# Review of a minibinder series against an archaeal NUDIX protein

An isoleucine on one strand of the target lay where the binder's first and second helices both met its surface. The target was a NUDIX domain-containing protein from a Candidatus Bathyarchaeota archaeon, possibly a single domain of it, and the binder was a helical miniprotein of 77 residues. Every structure and binding effect described here was computed, not measured.

Target sequence: MASNHREYPVRPVAAVSVLIKSGSKVLLIKRRFDPCSGKWSIPGGLIELGETVREAALREVYEETGLKVELDKLLNVVDYIEVDEKGSIRFHYILICFLAHVNGTPSVKPSEEVADTMWVEESEVLNYDITHSLRMILSKKQSAV

Starting binder: NPETEGAGNLTEQEREEALDFLVIMFQLADEYEEDEEIMEIIRNAVQAELNFMRNEGATEAYVEEMRQRALREKDLR

The predicted pose of the binder on its target:
């Protein structure tokens, strides 16, 4: 019923996320709603039927931030699995993460589901209260340049 | 072979979603074939999708044809 979240799935759900770089900085967004409300993350969401993975990534970035970016390469693929107190799988995403670049330091126009945004030095991302999935993405760090 | 033969209780949308998901996983497998940790994620995801179809009553012939179709289609994008 939640169109942007597939709670209690009977199979894994494919999702995208995008690490957007501007020079040495990357864009973080703070989620307003669960899952991960109040933690820093990167733009992303579910892939819709009939979209390619790249189309979904570009759409989610634009919807959440107002940015039009150039996707570079696939950066990482991670499992996101959340189990509730009853032992049921609440979320199961296969999270496909792209690297993207933008020119300059464009203004971000966050959507209603985004509580805050900031450009931070890539070397300092792990110092913020980031989502587990973003931590997983960065722990297998690719040559993100 | 009619597209619904052996599909059990799978809806048309579920069949389309299964194909799209498998195509994505096989495209990722091509990209990450030398990364065993990512390949393990992909293999488990593929297995879960095939099991979903089986749990909905799809025959093994249907499941295998879906897998092969996804393998053919991954290169068409």
């Amino acid at each position: 019923m939640a169109s942007n979240h597939r709670e209690y799935p009977v199979r894994p759900v494919a999702a995208v996320s995008v690490l957007i770089k501007s020079g040495s900085k990357v864009l973080l967004i703070k989620r307003r709603f669960d899952p991960c409300s109040g933690k820093w993350s990167i733009p992303g969401g579910l892939i819709e039927l009939g979209e390619t993975v790249r189309e979904a990534a570009l759409r989610e970035v634009y919807e959440e931030t107002g940015l039009k970016v150039e996707l570079d390469k696939l950066l990482n693929v991670v499992d996101y699995i959340e189990v509730d107190e009853k032992g049921s799988i609440r979320f199961h995403y296969i999270l496909i993460c792209f690297l993207a670049h933008v020119n300059g330091t464009p203004s971000v126009k966050p959507s209603e589901e985004v509580a805050d945004t900031m450009w931070v030095e890539e070397s300092e991302v792990l110092n913020y209260d980031i989502t587990h999935s973003l931590r997983m993405i960065l722990s297998k760090k690719q040559s993100a340049v | 072979n009619p597209e619904t033969e052996g599909a059990g209780n799978l809806t048309e949308q579920e069949r389309e979603e299964a194909l799209d998901f498998l195509v994505i996983m096989f495209q990722l497998a091509d990209e990450y074939e030398e990364d065993e940790e990512i390949m393990e994620i992909i293999r488990n995801a593929v297995q879960a999708e095939l099991n979903f179809m089986r749990n909905e009553g799809a025959t093994e012939a249907y499941v295998e044809e879906m897998r092969q179709r996804a393998l053919r289609e991954k290169d068409l994008r």

Each trial made one replacement in the binder and was compared with the running best, initially the starting design.

## 1. F52P

F52, on helix 2, rested against the target's loop residues V10 and R11. With proline there, the binder was predicted to bind much more weakly. P52 only grazed V10, so the cost probably came from lost aromatic packing, perhaps compounded by proline's disruption of helices.

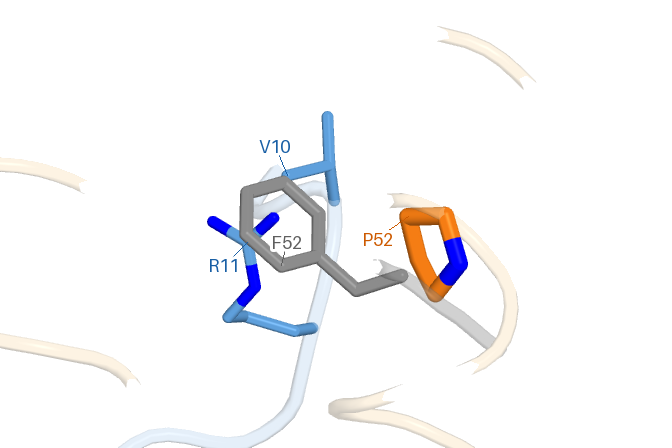
F52P beside target V10 and R11, with the old side chain gray, the new one orange and target residues blue. In every panel, a dashed line is a polar contact in that particular model; the text follows the consensus of the predictions, so the two can differ.

## 2. D35E

D35, in the loop after helix 1, formed a salt bridge with target K140. Glutamate left predicted binding about the same and was not kept. E35 had no stable partner, while binder D20 gained a hydrogen bond to the backbone of target G50. Either the bridge mattered little or the new bond offset its loss.

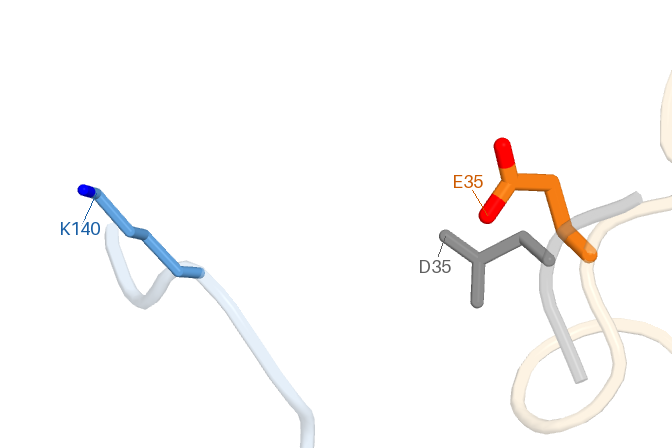
D35E with target K140.

## 3. F21Y

F21, on helix 1, lay against target P12, V13, A14 and I94. The tyrosine variant was predicted to bind more weakly. Y21 retained P12 and A14 but lost V13 and I94, suggesting that the added hydroxyl shifted the ring on this nonpolar patch.

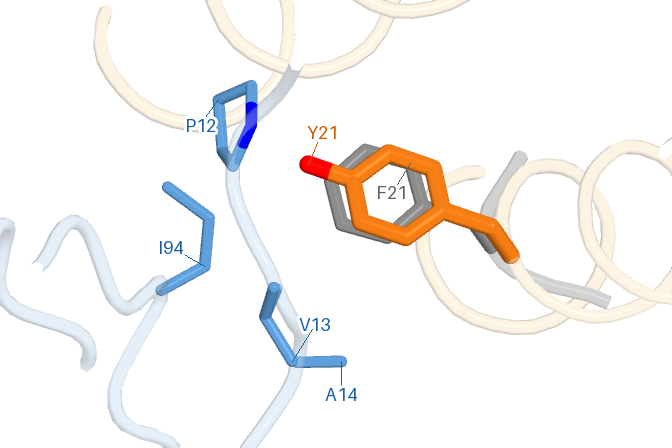
F21Y with target P12, V13, A14 and I94.

## 4. I24K

I24, on helix 1, touched the target's hydrophobic I47 and V53. Lysine made predicted binding much weaker. K24 met target T52 and V53 and hydrogen-bonded to the E51 backbone, but left I47. The polar bond apparently could not repay the cost of putting a charge where nonpolar surfaces had met.

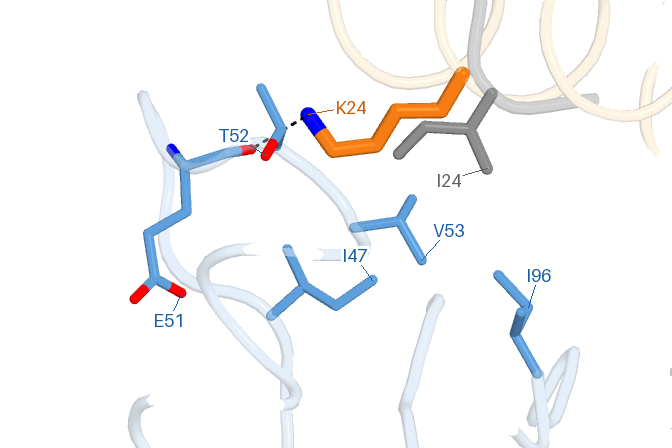
I24K with target I47, E51, T52, V53 and I96.

## 5. I41K

I41, on helix 2, sat on the target's strand residues V77, V78, D79 and I94. This variant was predicted to bind far more weakly. The lysine could not be placed reliably, so its contacts offered no explanation, although a charge would plausibly be unwelcome on this largely hydrophobic surface.

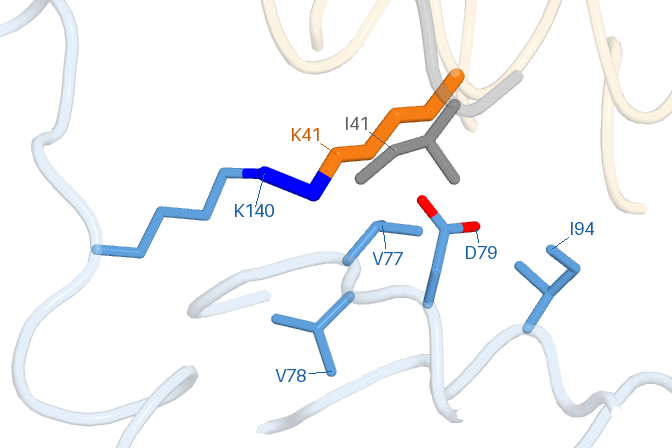
I41K with target V77, V78, D79, I94 and K140.

## 6. E16A

E16, on helix 1, leaned on the target's loop residue L49. The alanine variant was predicted to bind more tightly and became the running best. A16 still touched L49. A methyl group may suit leucine better than a carboxylate does, and alanine also favors helices.

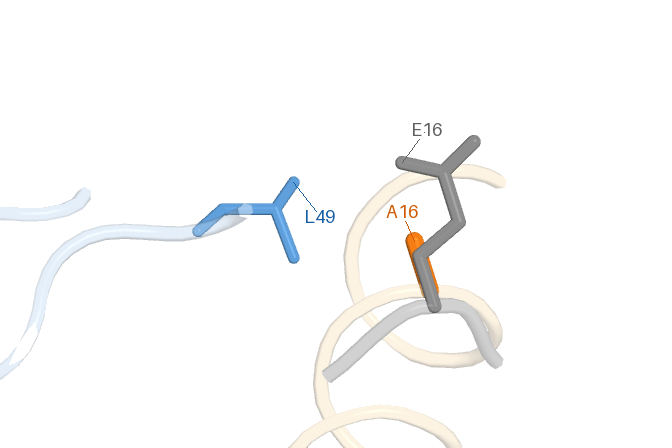
E16A with target L49.

## 7. E49T

E49, on helix 2, lay along target R11 and formed a salt bridge with it. Threonine gave tighter predicted binding and was carried forward with E16A. T49 only brushed target R11 and P12, while binder A45 gained contact with P12. The shorter side chain may have let the helix settle against this loop, outweighing the lost bridge.

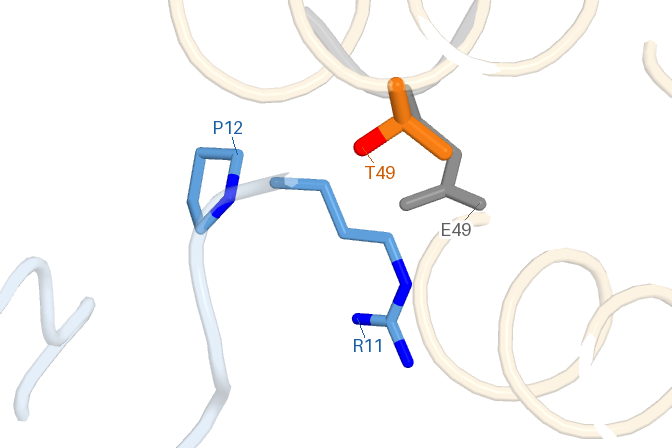
E49T with target R11 and P12.

## 8. I41E

In the running best, I41 of helix 2 contacted target V78, D79 and I94. With glutamate, the design was predicted to bind much more weakly. E41 touched target D79 and formed a salt bridge with K140, while binder Y32 lost target V77. As with lysine, charge seemed a poor substitute for hydrophobic packing, and the acidic D79 may have added repulsion.

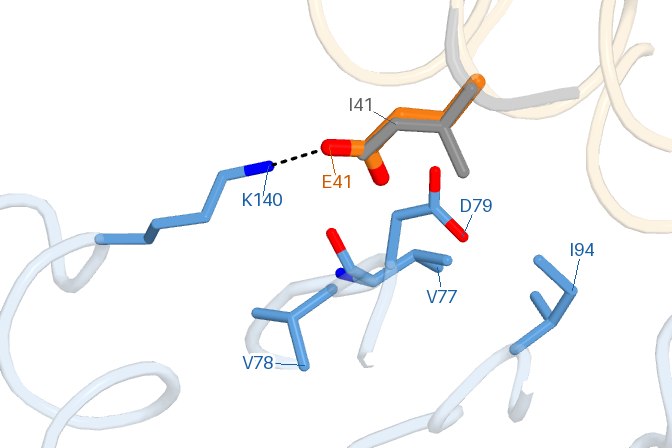
I41E with target V77, V78, D79, I94 and K140.

## 9. E65R

E65, on helix 3, had no lasting contact with the target. Reversing its charge left predicted binding essentially unchanged, and the running best stood. R65 found no partner either, as expected for a position away from the interface.

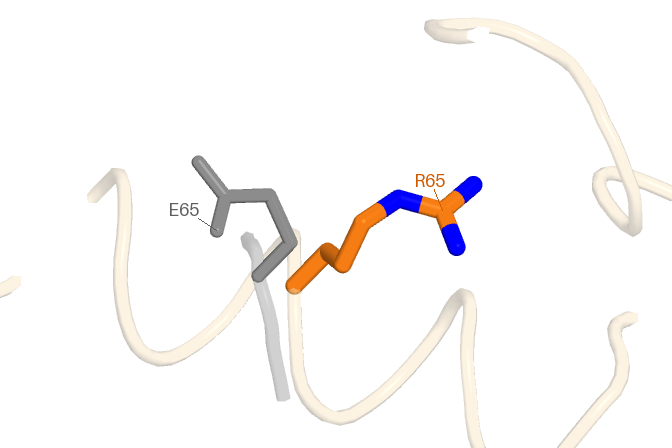
E65R, with no target residue close enough to be drawn.

## 10. F52Y

F52 of helix 2 still covered target V10 and R11. The tyrosine variant was predicted to bind about as tightly and was not adopted. Y52 kept both contacts, which suggested, alongside the proline result, that the ring mattered and a hydroxyl was tolerated.

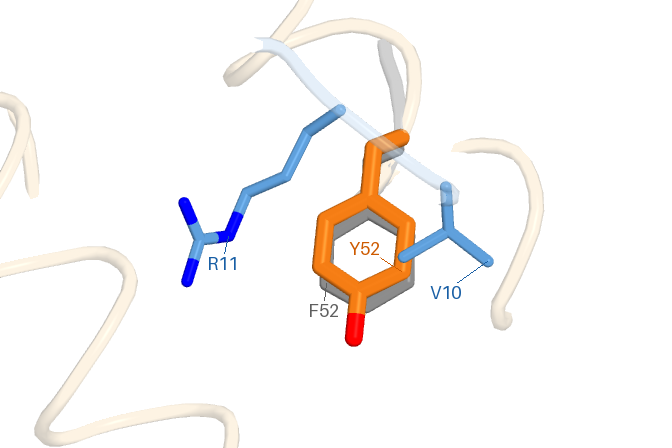
F52Y with target V10 and R11.

## 11. Y32V

Y32, in the loop after helix 1, rested on the target's strand residues L74 and V77. With valine, the binder was predicted to bind more tightly, and the replacement joined E16A and E49T in the running best. V32 only skimmed L74, but binder E31 gained a salt bridge with target R54. Removing the bulky ring may have helped its neighbor reach that arginine.

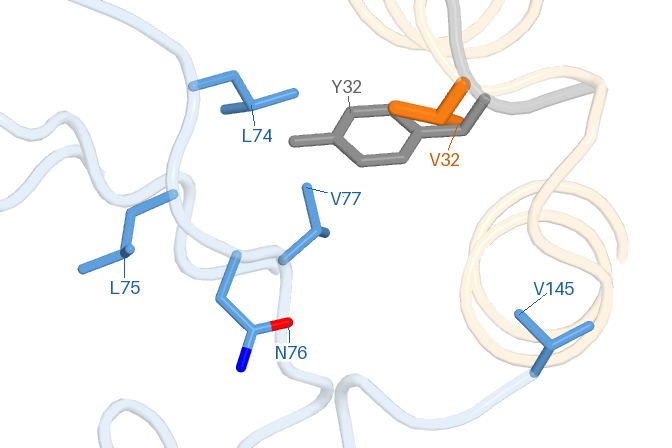
Y32V with target L74, L75, N76, V77 and V145.

## 12. I41Y

I41, on helix 2, now spanned target V77, V78, D79 and I94. Predicted binding was far weaker with tyrosine. Y41 kept all but V78 and hydrogen-bonded to D79.

Elsewhere, binder L28, D35 and I38 gained contacts with target L74, K140 and N76, respectively. Binder F21 and A45 both lost target P12, however, and binder M25 lost target I94. The large ring probably tilted the binder off that patch. Together with lysine and glutamate, this pointed to a need for a compact, nonpolar side chain.

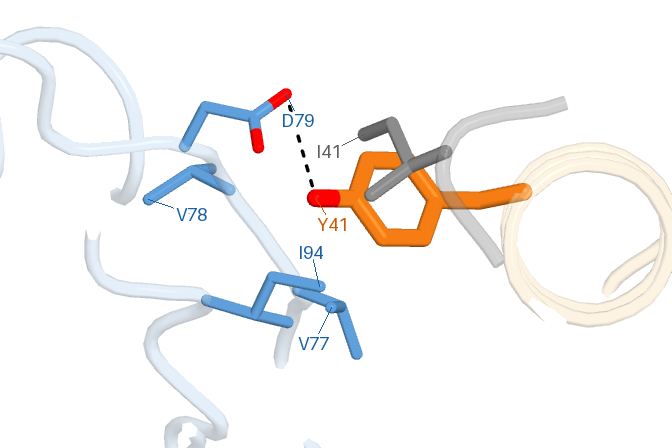
I41Y with target V77, V78, D79 and I94.

## 13. E37M

E37, early in helix 2, made only glancing contact with target K141. Methionine produced no clear change in predicted binding and was dropped. M37 held no steady contact, apparently finding no hydrophobic surface to use.

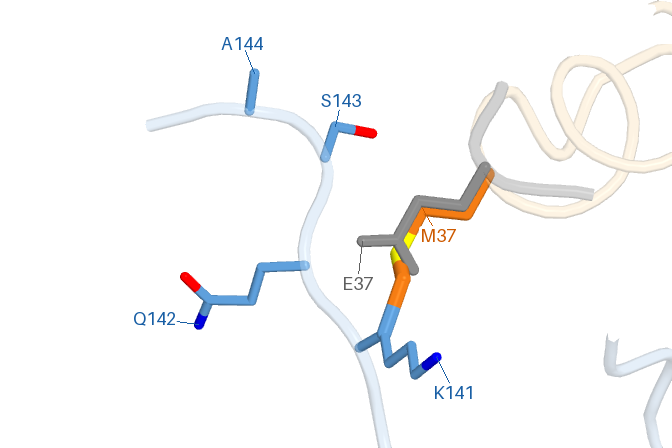
E37M with target K141, Q142, S143 and A144.

## 14. E37D

The same E37, at the fringe of target K141, was shortened to aspartate. Predicted binding stayed level, and glutamate was retained. D37 just reached target K140. Neither charge nor length seemed important at this peripheral position.

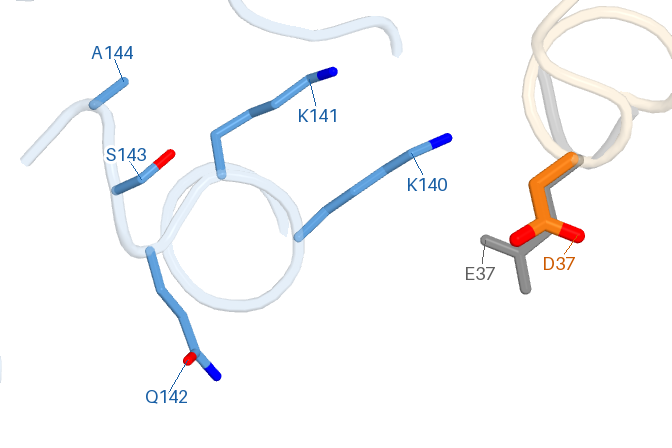
E37D with target K140, K141, Q142, S143 and A144.

## 15. D20K

D20, on helix 1, lay against target L49. The lysine variant was predicted to bind about as well and was not carried forward. K20 kept L49 and hydrogen-bonded to the backbone of target E51, while binder R77 gained contact with target T52 and a salt bridge with E55. These mostly polar additions may have done little more than replace interactions with water.

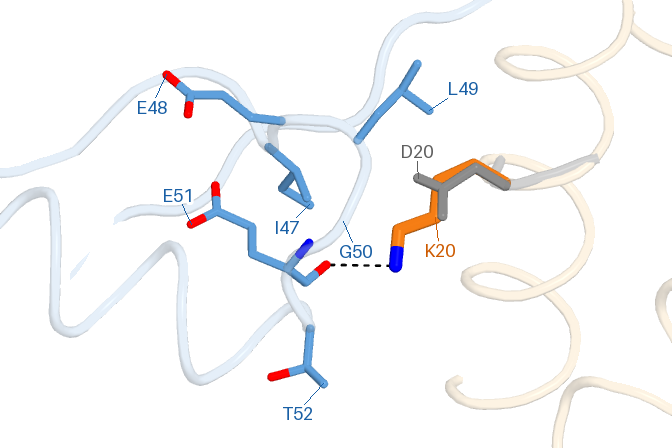
D20K with target I47, E48, L49, G50, E51 and T52.

## 16. F52Y

F52, against target V10 and R11, was again replaced by tyrosine, this time with Y32V present. Predicted binding was again much the same, so phenylalanine stayed. Y52 preserved both contacts, supporting the inference that either ring suited this part of helix 2.

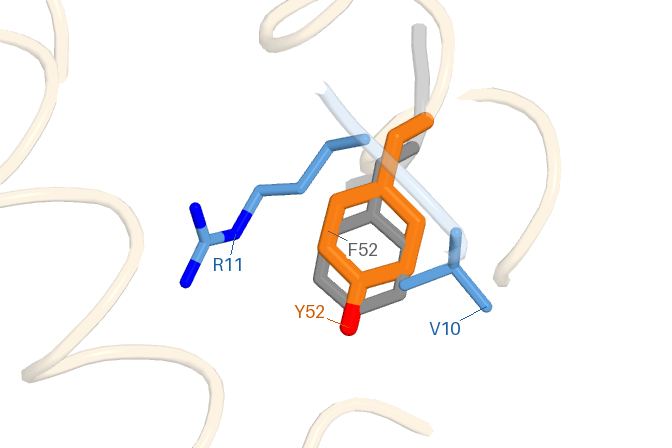
F52Y beside target V10 and R11.

## The overall best design

The best design combined E16A, E49T and Y32V. It was predicted to bind much more tightly than the start, and its interface was modelled with confidence.

Final binder: NPETEGAGNLTEQERAEALDFLVIMFQLADEVEEDEEIMEIIRNAVQATLNFMRNEGATEAYVEEMRQRALREKDLR

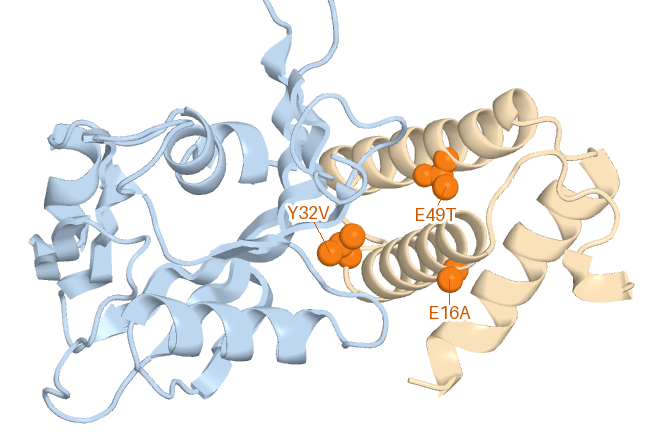
The whole final complex, with the target pale blue, the binder pale orange and side chains that differ from the start as orange spheres.

## What this target wants from a binder

The predictions favored a closely fitted hydrophobic center: binder F21 on target P12, V13, A14 and I94, binder I24 on target I47 and V53, and binder I41 on target V77, V78, D79 and I94. They also favored phenylalanine or tyrosine at binder position 52, over target V10 and R11. Binder M25, L28, I38, A45 and A48 extended the nonpolar face, and E17 paired with target R11, but none of these was varied.

Around that center, the predictions favored smaller, uncharged side chains: alanine at binder position 16, valine at 32 and threonine at 49. Positions 20, 35, 37 and 65 were indifferent to the replacements tried.

The computed results argued against lysine at 24, charge or a bulky ring at 41, a hydroxyl on the ring at 21 and proline at 52. New hydrogen bonds or salt bridges did not rescue predicted binding when central packing was lost.